Nanobody recognition of a helical site on the host sigma70-binding protein

The site on the host sigma70-binding protein posed a familiar chemical problem. Its helices presented aliphatic and aromatic side chains next to a serine and a glutamate, so a binder had to cover an oily surface while accommodating polar groups that would otherwise be solvated by water. The binder in this case was a nanobody of 125 residues. None of the designs was made or assayed, and all structures and effects on binding are computed predictions.

The target sequence was: MPYNETIKEIISIASVLIKFGCEDILNNQELFVSFLNELGLKSPSGEEFTRAGFRQMMKRLPADQREELVEMFNQGHRDINHQMVMYTNSN

The starting nanobody was: QVQLVETGGGLVQTGGSLRLSCKASGRIDDLFAVGWFRQAPGKERDFVAKIIIIVDSTTYADSVKGRFTISRDNASNMVYLLMNNLKPEDTAVYYCAAGTKFVKTLSRPESYDYWGQGTQVTVSS

Predicted starting complex, target first:
């Protein structure tokens, strides 16, 4: 799956987790990566996500592009944008 | 407290089909996941299939992919396991299980808090 489509899927999953009150999964990067793999989502390379690979993928996403994608899924939902920024700022 | 009751087991010939049903006493929408496991004599409970309720995501063990389908019906508060092209190695007691949260994985019995009593599936030659 292309990089941009993978990011869209991740944002969609995060939006569902927020809607249904499952933010504990989002707030723990290791747990969120495990959840993505449990859903069968694959990284752009076709492999399972690792924490390091997930972090690198988030760091490569330009801030303007991230904000545009978040607005598309949730009309500028503040929690999703904040969580995406937290992923890019770690390490 | 959630009670789970499995039905639909029985004796079937190789290549046949069965549909297992799992009725939950509480609302399915309040669960995080529902899974099917199976246990042959002398073996551990093996993962068969699961559905993660809030995202409606289904996953299968490699040995059953393409033959089995897990689904749910919110109106009847039921989860189903449709088993096609059954083989003698599918012979086992089948268990429905429910979990209320995600911790590590949903492919292990330890991840599920509530269990049915099981239904026997026997596939003859």

Residues are numbered sequentially along each chain, not by an antibody convention. In the starting model, the nanobody's F32 in CDR1 lay against target C22, I25 and F35. From CDR2, I52, I54 and V55 met target F35, F20 and V16, respectively, and K50 formed a salt bridge with target E38. From CDR3, F102 rested on target I25, L31, S34, F35 and E38, while T105 and the backbone of L106 hydrogen-bonded to that glutamate. Each candidate carried one or more swaps in the nanobody and was compared with the parent, the best design up to that point.

The candidate I54→M/T59→Y/L106→N was expected to be a much weaker binder. In the parent, I54 had covered target F20, T59 had grazed target E38, and L106 had both leaned on and hydrogen-bonded to E38. The candidate had no reliable bound model, so its contacts could not be read and no single swap could be blamed.

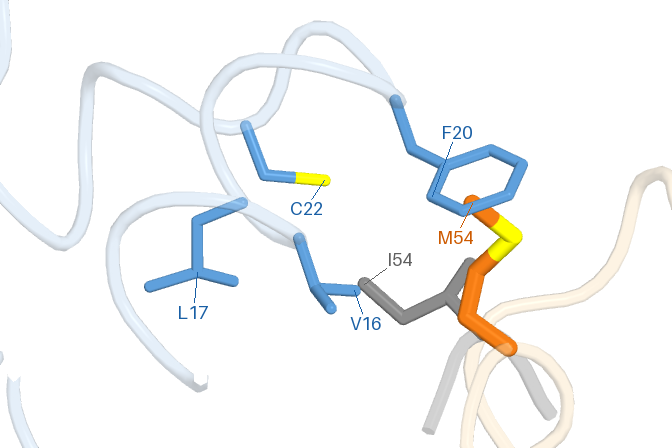
I54→M is overlaid on the parent's pose near target V16, L17, F20 and C22, with the old side chain gray, the new one orange and target residues blue. The close-ups each come from a single predicted structure, whose polar contacts are dashed; a bond that most other predictions lack is treated as absent in the text.

With T105→D, predicted binding was essentially unchanged. The CDR3 threonine's hydrogen bond to target E38 gave way to one from the backbone, and the new carboxylate sat close to E38's like charge. Nearby, the nanobody's K104 gained contact with target S34. These effects may have offset one another, and the parent was retained.

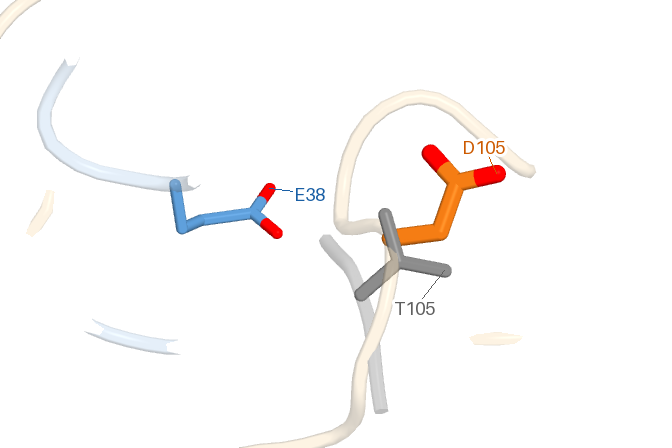
T105→D is shown beside target E38.

L31→F, in the nanobody's CDR1, was expected to bind about as well as the parent. Neither leucine nor phenylalanine made lasting contact with the target, so the larger ring apparently had nothing to cover. The swap was not kept.

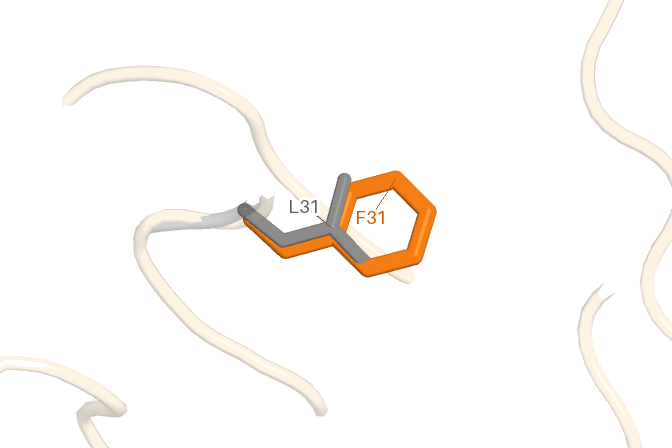
L31→F is shown with no target residue near enough to be drawn.

S107→N left the expected affinity about where it was. Serine and asparagine both only brushed target E38, suggesting that this CDR3 position lay at the rim, where either small polar group would do. The parent stayed in place.

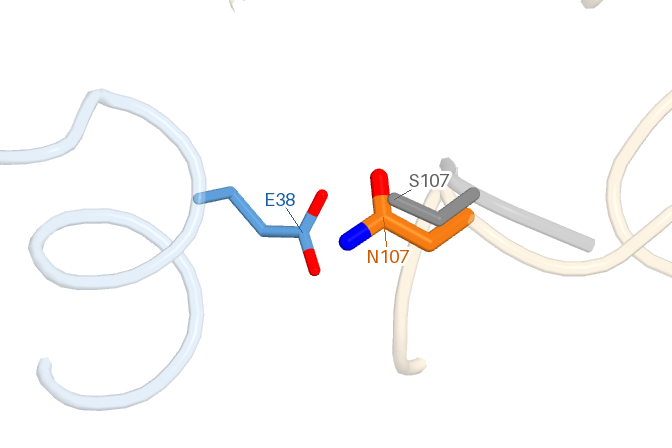
S107→N is shown near target E38.

F32→Y/I52→K/L106→F was expected to yield a far weaker binder, and it was discarded. The parent's F32 and I52 had shared target F35, while L106 had engaged target E38. No dependable pose emerged for the candidate. Placing a hydroxyl and a charge against nonpolar surface was a plausible cost, though it could not be separated from the added bulk at 106.

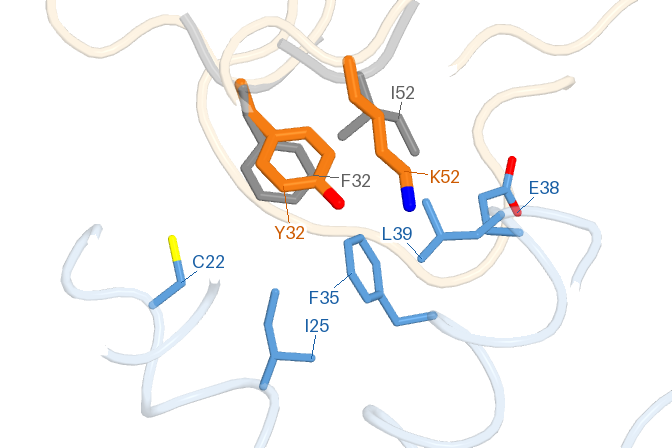
F32→Y and I52→K are overlaid on the parent's pose near target C22, I25, F35, E38 and L39.

Made alone, F32→Y gave an expected weaker binder and was not adopted. Phenylalanine had fitted against target C22, I25 and F35, whereas the tyrosine candidate could not be placed with confidence. Those neighbors offered little to a hydroxyl, which may have had to shed water without finding a partner.

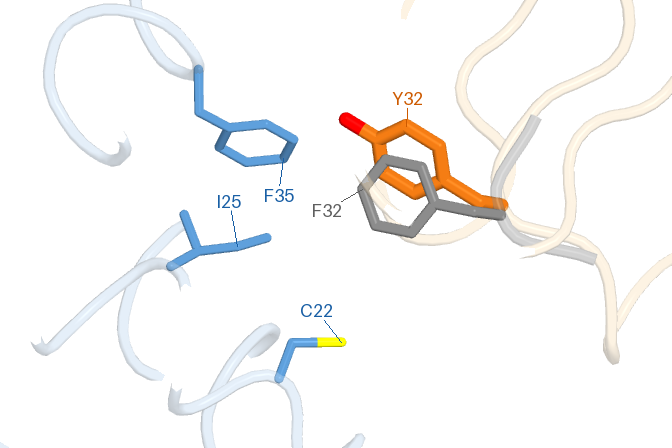
F32→Y is shown with target C22, I25 and F35.

F102→Y was expected to be a stronger binder. The ring kept its contacts with target I25, L31, S34, F35 and E38, and the tyrosine added hydrogen bonds to E38 and to both the backbone and side chain of S34. Elsewhere in CDR3, K104 gained a salt bridge with target E30, and T105 now bonded to E38 through its backbone. The hydroxyl probably helped because this ring lay where oily and polar surfaces met. This candidate became the parent.

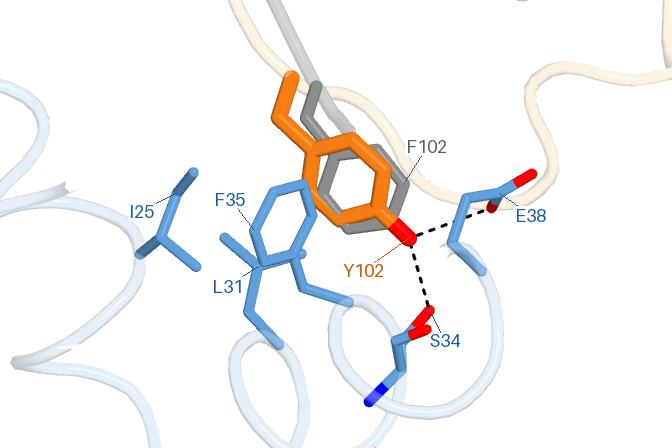
F102→Y is shown among target I25, L31, S34, F35 and E38.

T105→P also produced an expected stronger binder and was carried forward. Proline, which has no amide hydrogen, gave up the backbone bond to target E38 and only skimmed S34 and E38. The salt bridge from the nanobody's K104 to target E30 disappeared too. The contacts therefore did not explain the gain, although proline may have stiffened CDR3 in a shape suited to binding.

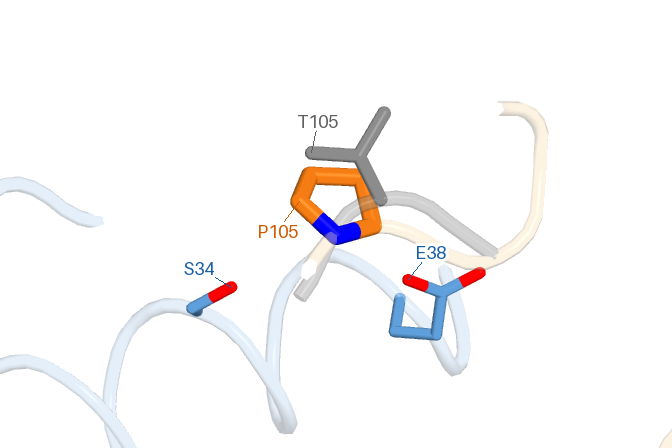
T105→P is shown near target S34 and E38.

The combination I53→L/T59→E/K104→P was expected to be a stronger binder, and it became the next parent. In CDR2, position 53 stayed clear of the target, while E59 brought a like charge near target E38. In CDR3, P104 settled against target L31 and S34, where lysine had merely grazed E38. The nanobody's Y102 lost its bond to the S34 side chain but kept the one to the backbone. The new proline contact was a plausible source of the gain, but no swap was tested alone.

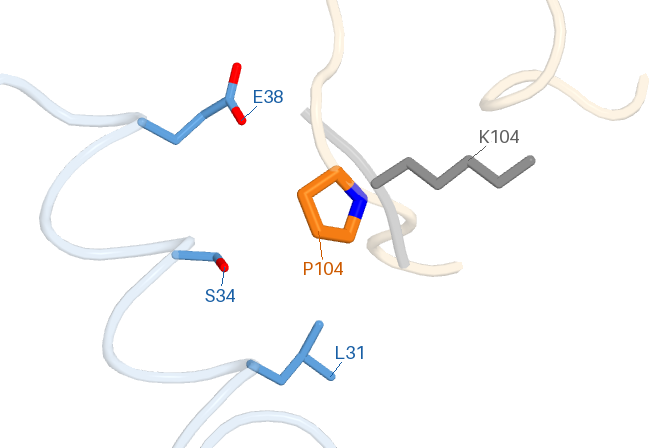
K104→P is shown with target L31, S34 and E38.

For Y102→N, the expectation was a much weaker binder, so the parent stood. Tyrosine had spanned target I25, L31, S34, F35 and E38, and without it no credible complex was obtained. Asparagine can form hydrogen bonds, but it presumably lacked the reach and broad nonpolar face needed here.

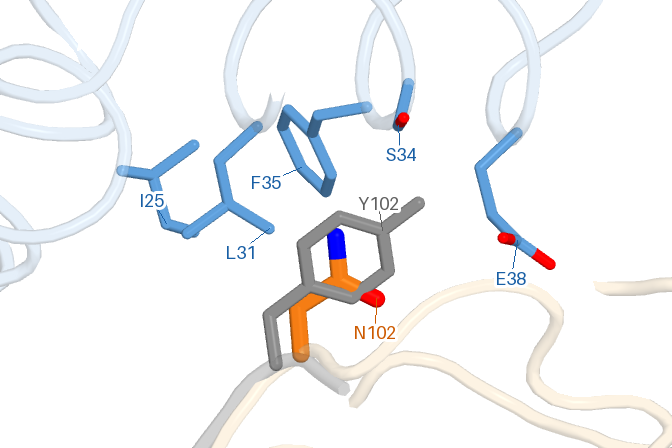
Y102→N is overlaid on the parent's pose among target I25, L31, S34, F35 and E38.

I54→V/Y102→F/P104→S was expected to be a considerably weaker binder and was set aside. The shorter V54 still touched target F20 but no longer reached V16. F102 preserved the ring contacts without the hydrogen bonds to target S34 and E38, and S104 lost proline's fit against target L31 and S34. The earlier comparison at 102 suggested that the missing hydroxyl accounted for some of the decline.

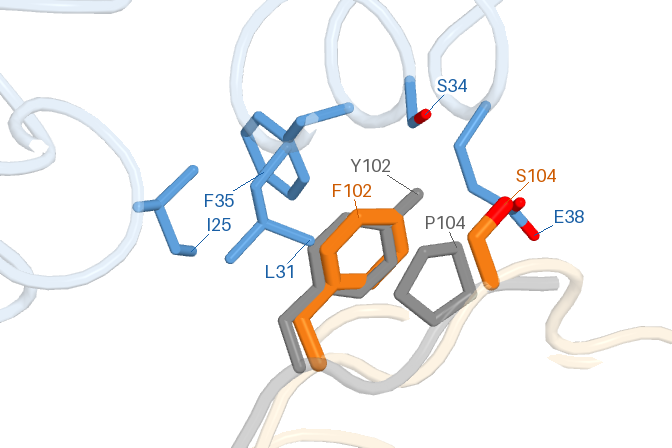
Y102→F and P104→S are shown with target I25, L31, S34, F35 and E38.

L106→I was expected to be a far weaker binder and was not kept. Isoleucine still lay against target E38, but the backbone hydrogen bond to it vanished, even as the nanobody's Y102 regained its bond to the target S34 side chain. Isoleucine branches closer to the main chain than leucine does, which may have shifted the backbone out of bonding position.

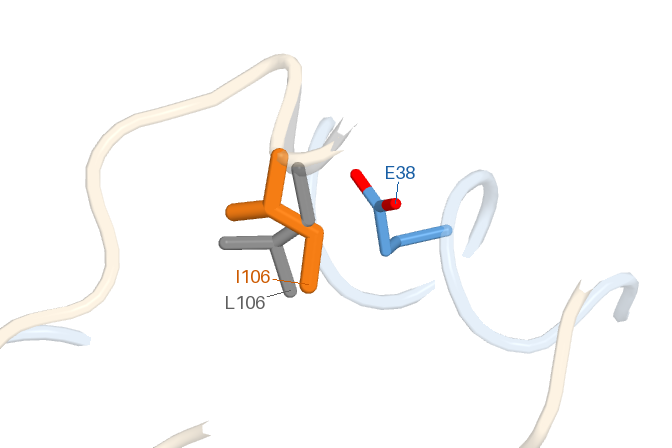
L106→I is shown beside target E38.

Restoring starting residues through E59→T/Y102→F/P105→T gave an expected much weaker binder. T59 removed the like charge near target E38, but F102 lost the hydrogen bonds to target S34 and E38, and T105 made no persistent contact. The nanobody's L106, though unaltered, lost both its bond and its contact with E38. The result agreed with the separate gains from Y102 and P105, and the parent was retained.

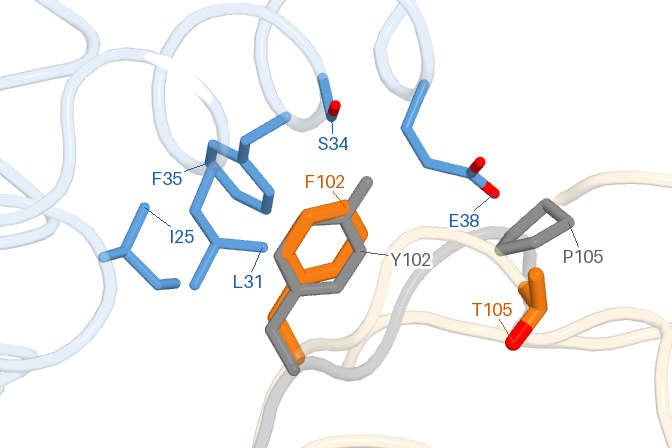
Y102→F and P105→T are shown with target I25, L31, S34, F35 and E38.

A markedly weaker binder was expected from I54→L/S57→D/E59→L, all in CDR2, and the candidate was dropped. L54 still met target V16 and F20. D57 pressed against target L39, which serine had only brushed, and L59 was out of contact. The nanobody's F32 lost target C22, and its I52 lost target F35. This suggested a disturbed fit across the hydrophobic surface, without showing which swap caused it.

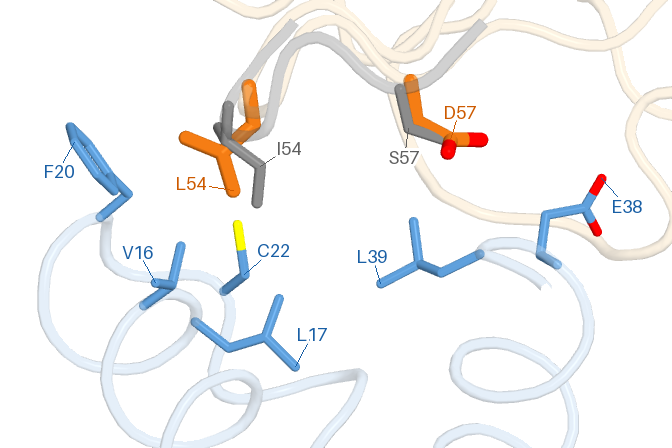
I54→L and S57→D are shown with target V16, L17, F20, C22, E38 and L39.

I54→M/Y102→W/L106→Q was expected to be a much weaker binder, leaving the parent unchanged. It replaced the residue covering target V16 and F20, along with those hydrogen-bonded to target E38, and no trustworthy pose resulted. Tryptophan is bulkier than tyrosine and lacks its hydroxyl, but its own effect was not isolated.

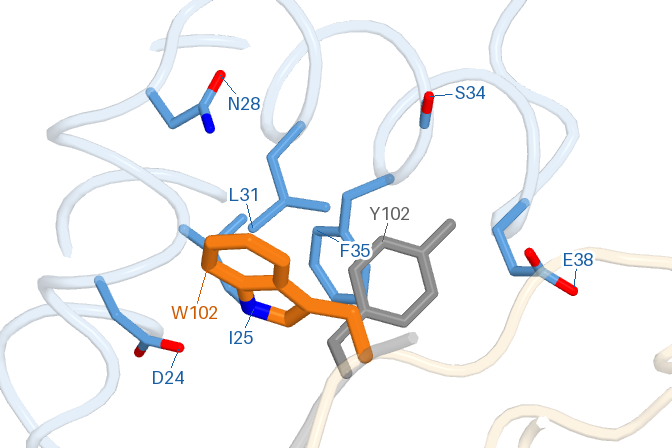
Y102→W is overlaid on the parent's pose near target I25, L31, S34, F35 and E38.

F32→Y, now made in the current parent, was expected to be a far weaker binder and was rejected. This time a pose was available, in which tyrosine kept target F35 but lost C22 and I25. That supported the inference that a hydroxyl fitted poorly in this nonpolar corner.

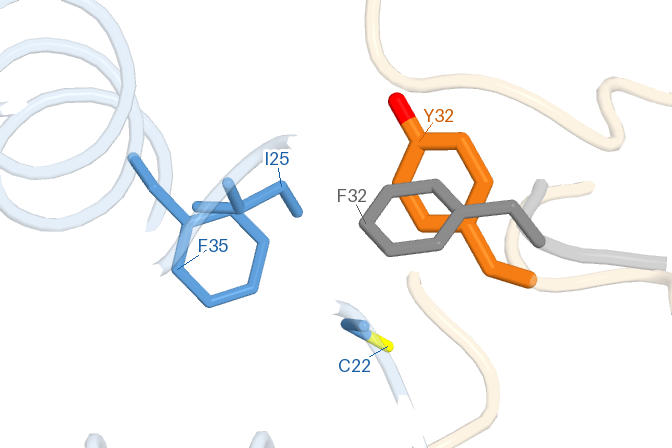
F32→Y is shown in the later parent's setting with target C22, I25 and F35.

With F32→V/V55→W/Y102→N, a much weaker binder was expected. The swaps removed the rings that had flanked target I25 and F35 and enlarged the residue touching target V16. No convincing bound arrangement was found. Y102→N had already been damaging alone, so little could be learned about the other swaps.

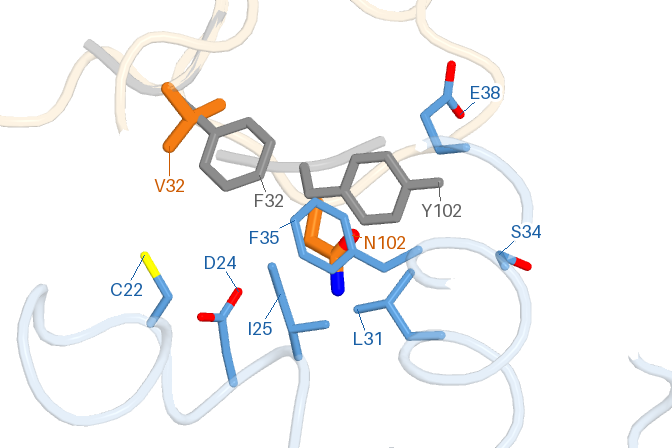
Y102→N and F32→V are overlaid on the parent's pose near target C22, I25, L31, S34, F35 and E38.

The best design overall thus carried I53→L/T59→E/F102→Y/K104→P/T105→P. It was expected to be a much stronger binder than the starting nanobody, although its modelled interface was only moderately certain.

Its sequence was: QVQLVETGGGLVQTGGSLRLSCKASGRIDDLFAVGWFRQAPGKERDFVAKIILIVDSTEYADSVKGRFTISRDNASNMVYLLMNNLKPEDTAVYYCAAGTKYVPPLSRPESYDYWGQGTQVTVSS

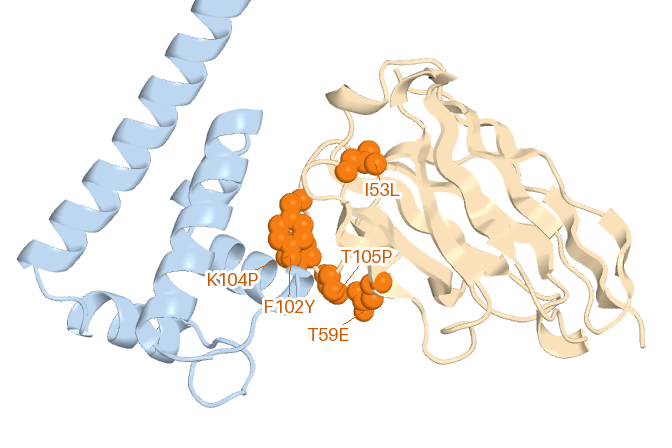
The final complex is shown with the target pale blue, the nanobody pale orange and the side chains that differ from the start as orange spheres.

The predictions favored a binder whose aromatic rings matched their surroundings. Phenylalanine suited nanobody position 32, against target C22, I25 and F35, while tyrosine suited 102, where it could cover the oily surface and hydrogen-bond to target S34 and E38. They also favored proline at 105 and leucine at 106, whose backbone bonded to E38. Proline at 104, against target L31 and S34, belonged to a favorable combination. The best model retained aliphatic residues at 52, 54 and 55 over target F35, F20 and V16, and K50 opposite E38, though none was varied alone. Nanobody positions 31 and 107 tolerated the swaps tried, and E59 was accommodated near E38 without evidence that it helped. The changes to avoid, on these predictions, were a hydroxyl at 32, loss of the ring or hydroxyl at 102, and isoleucine at 106.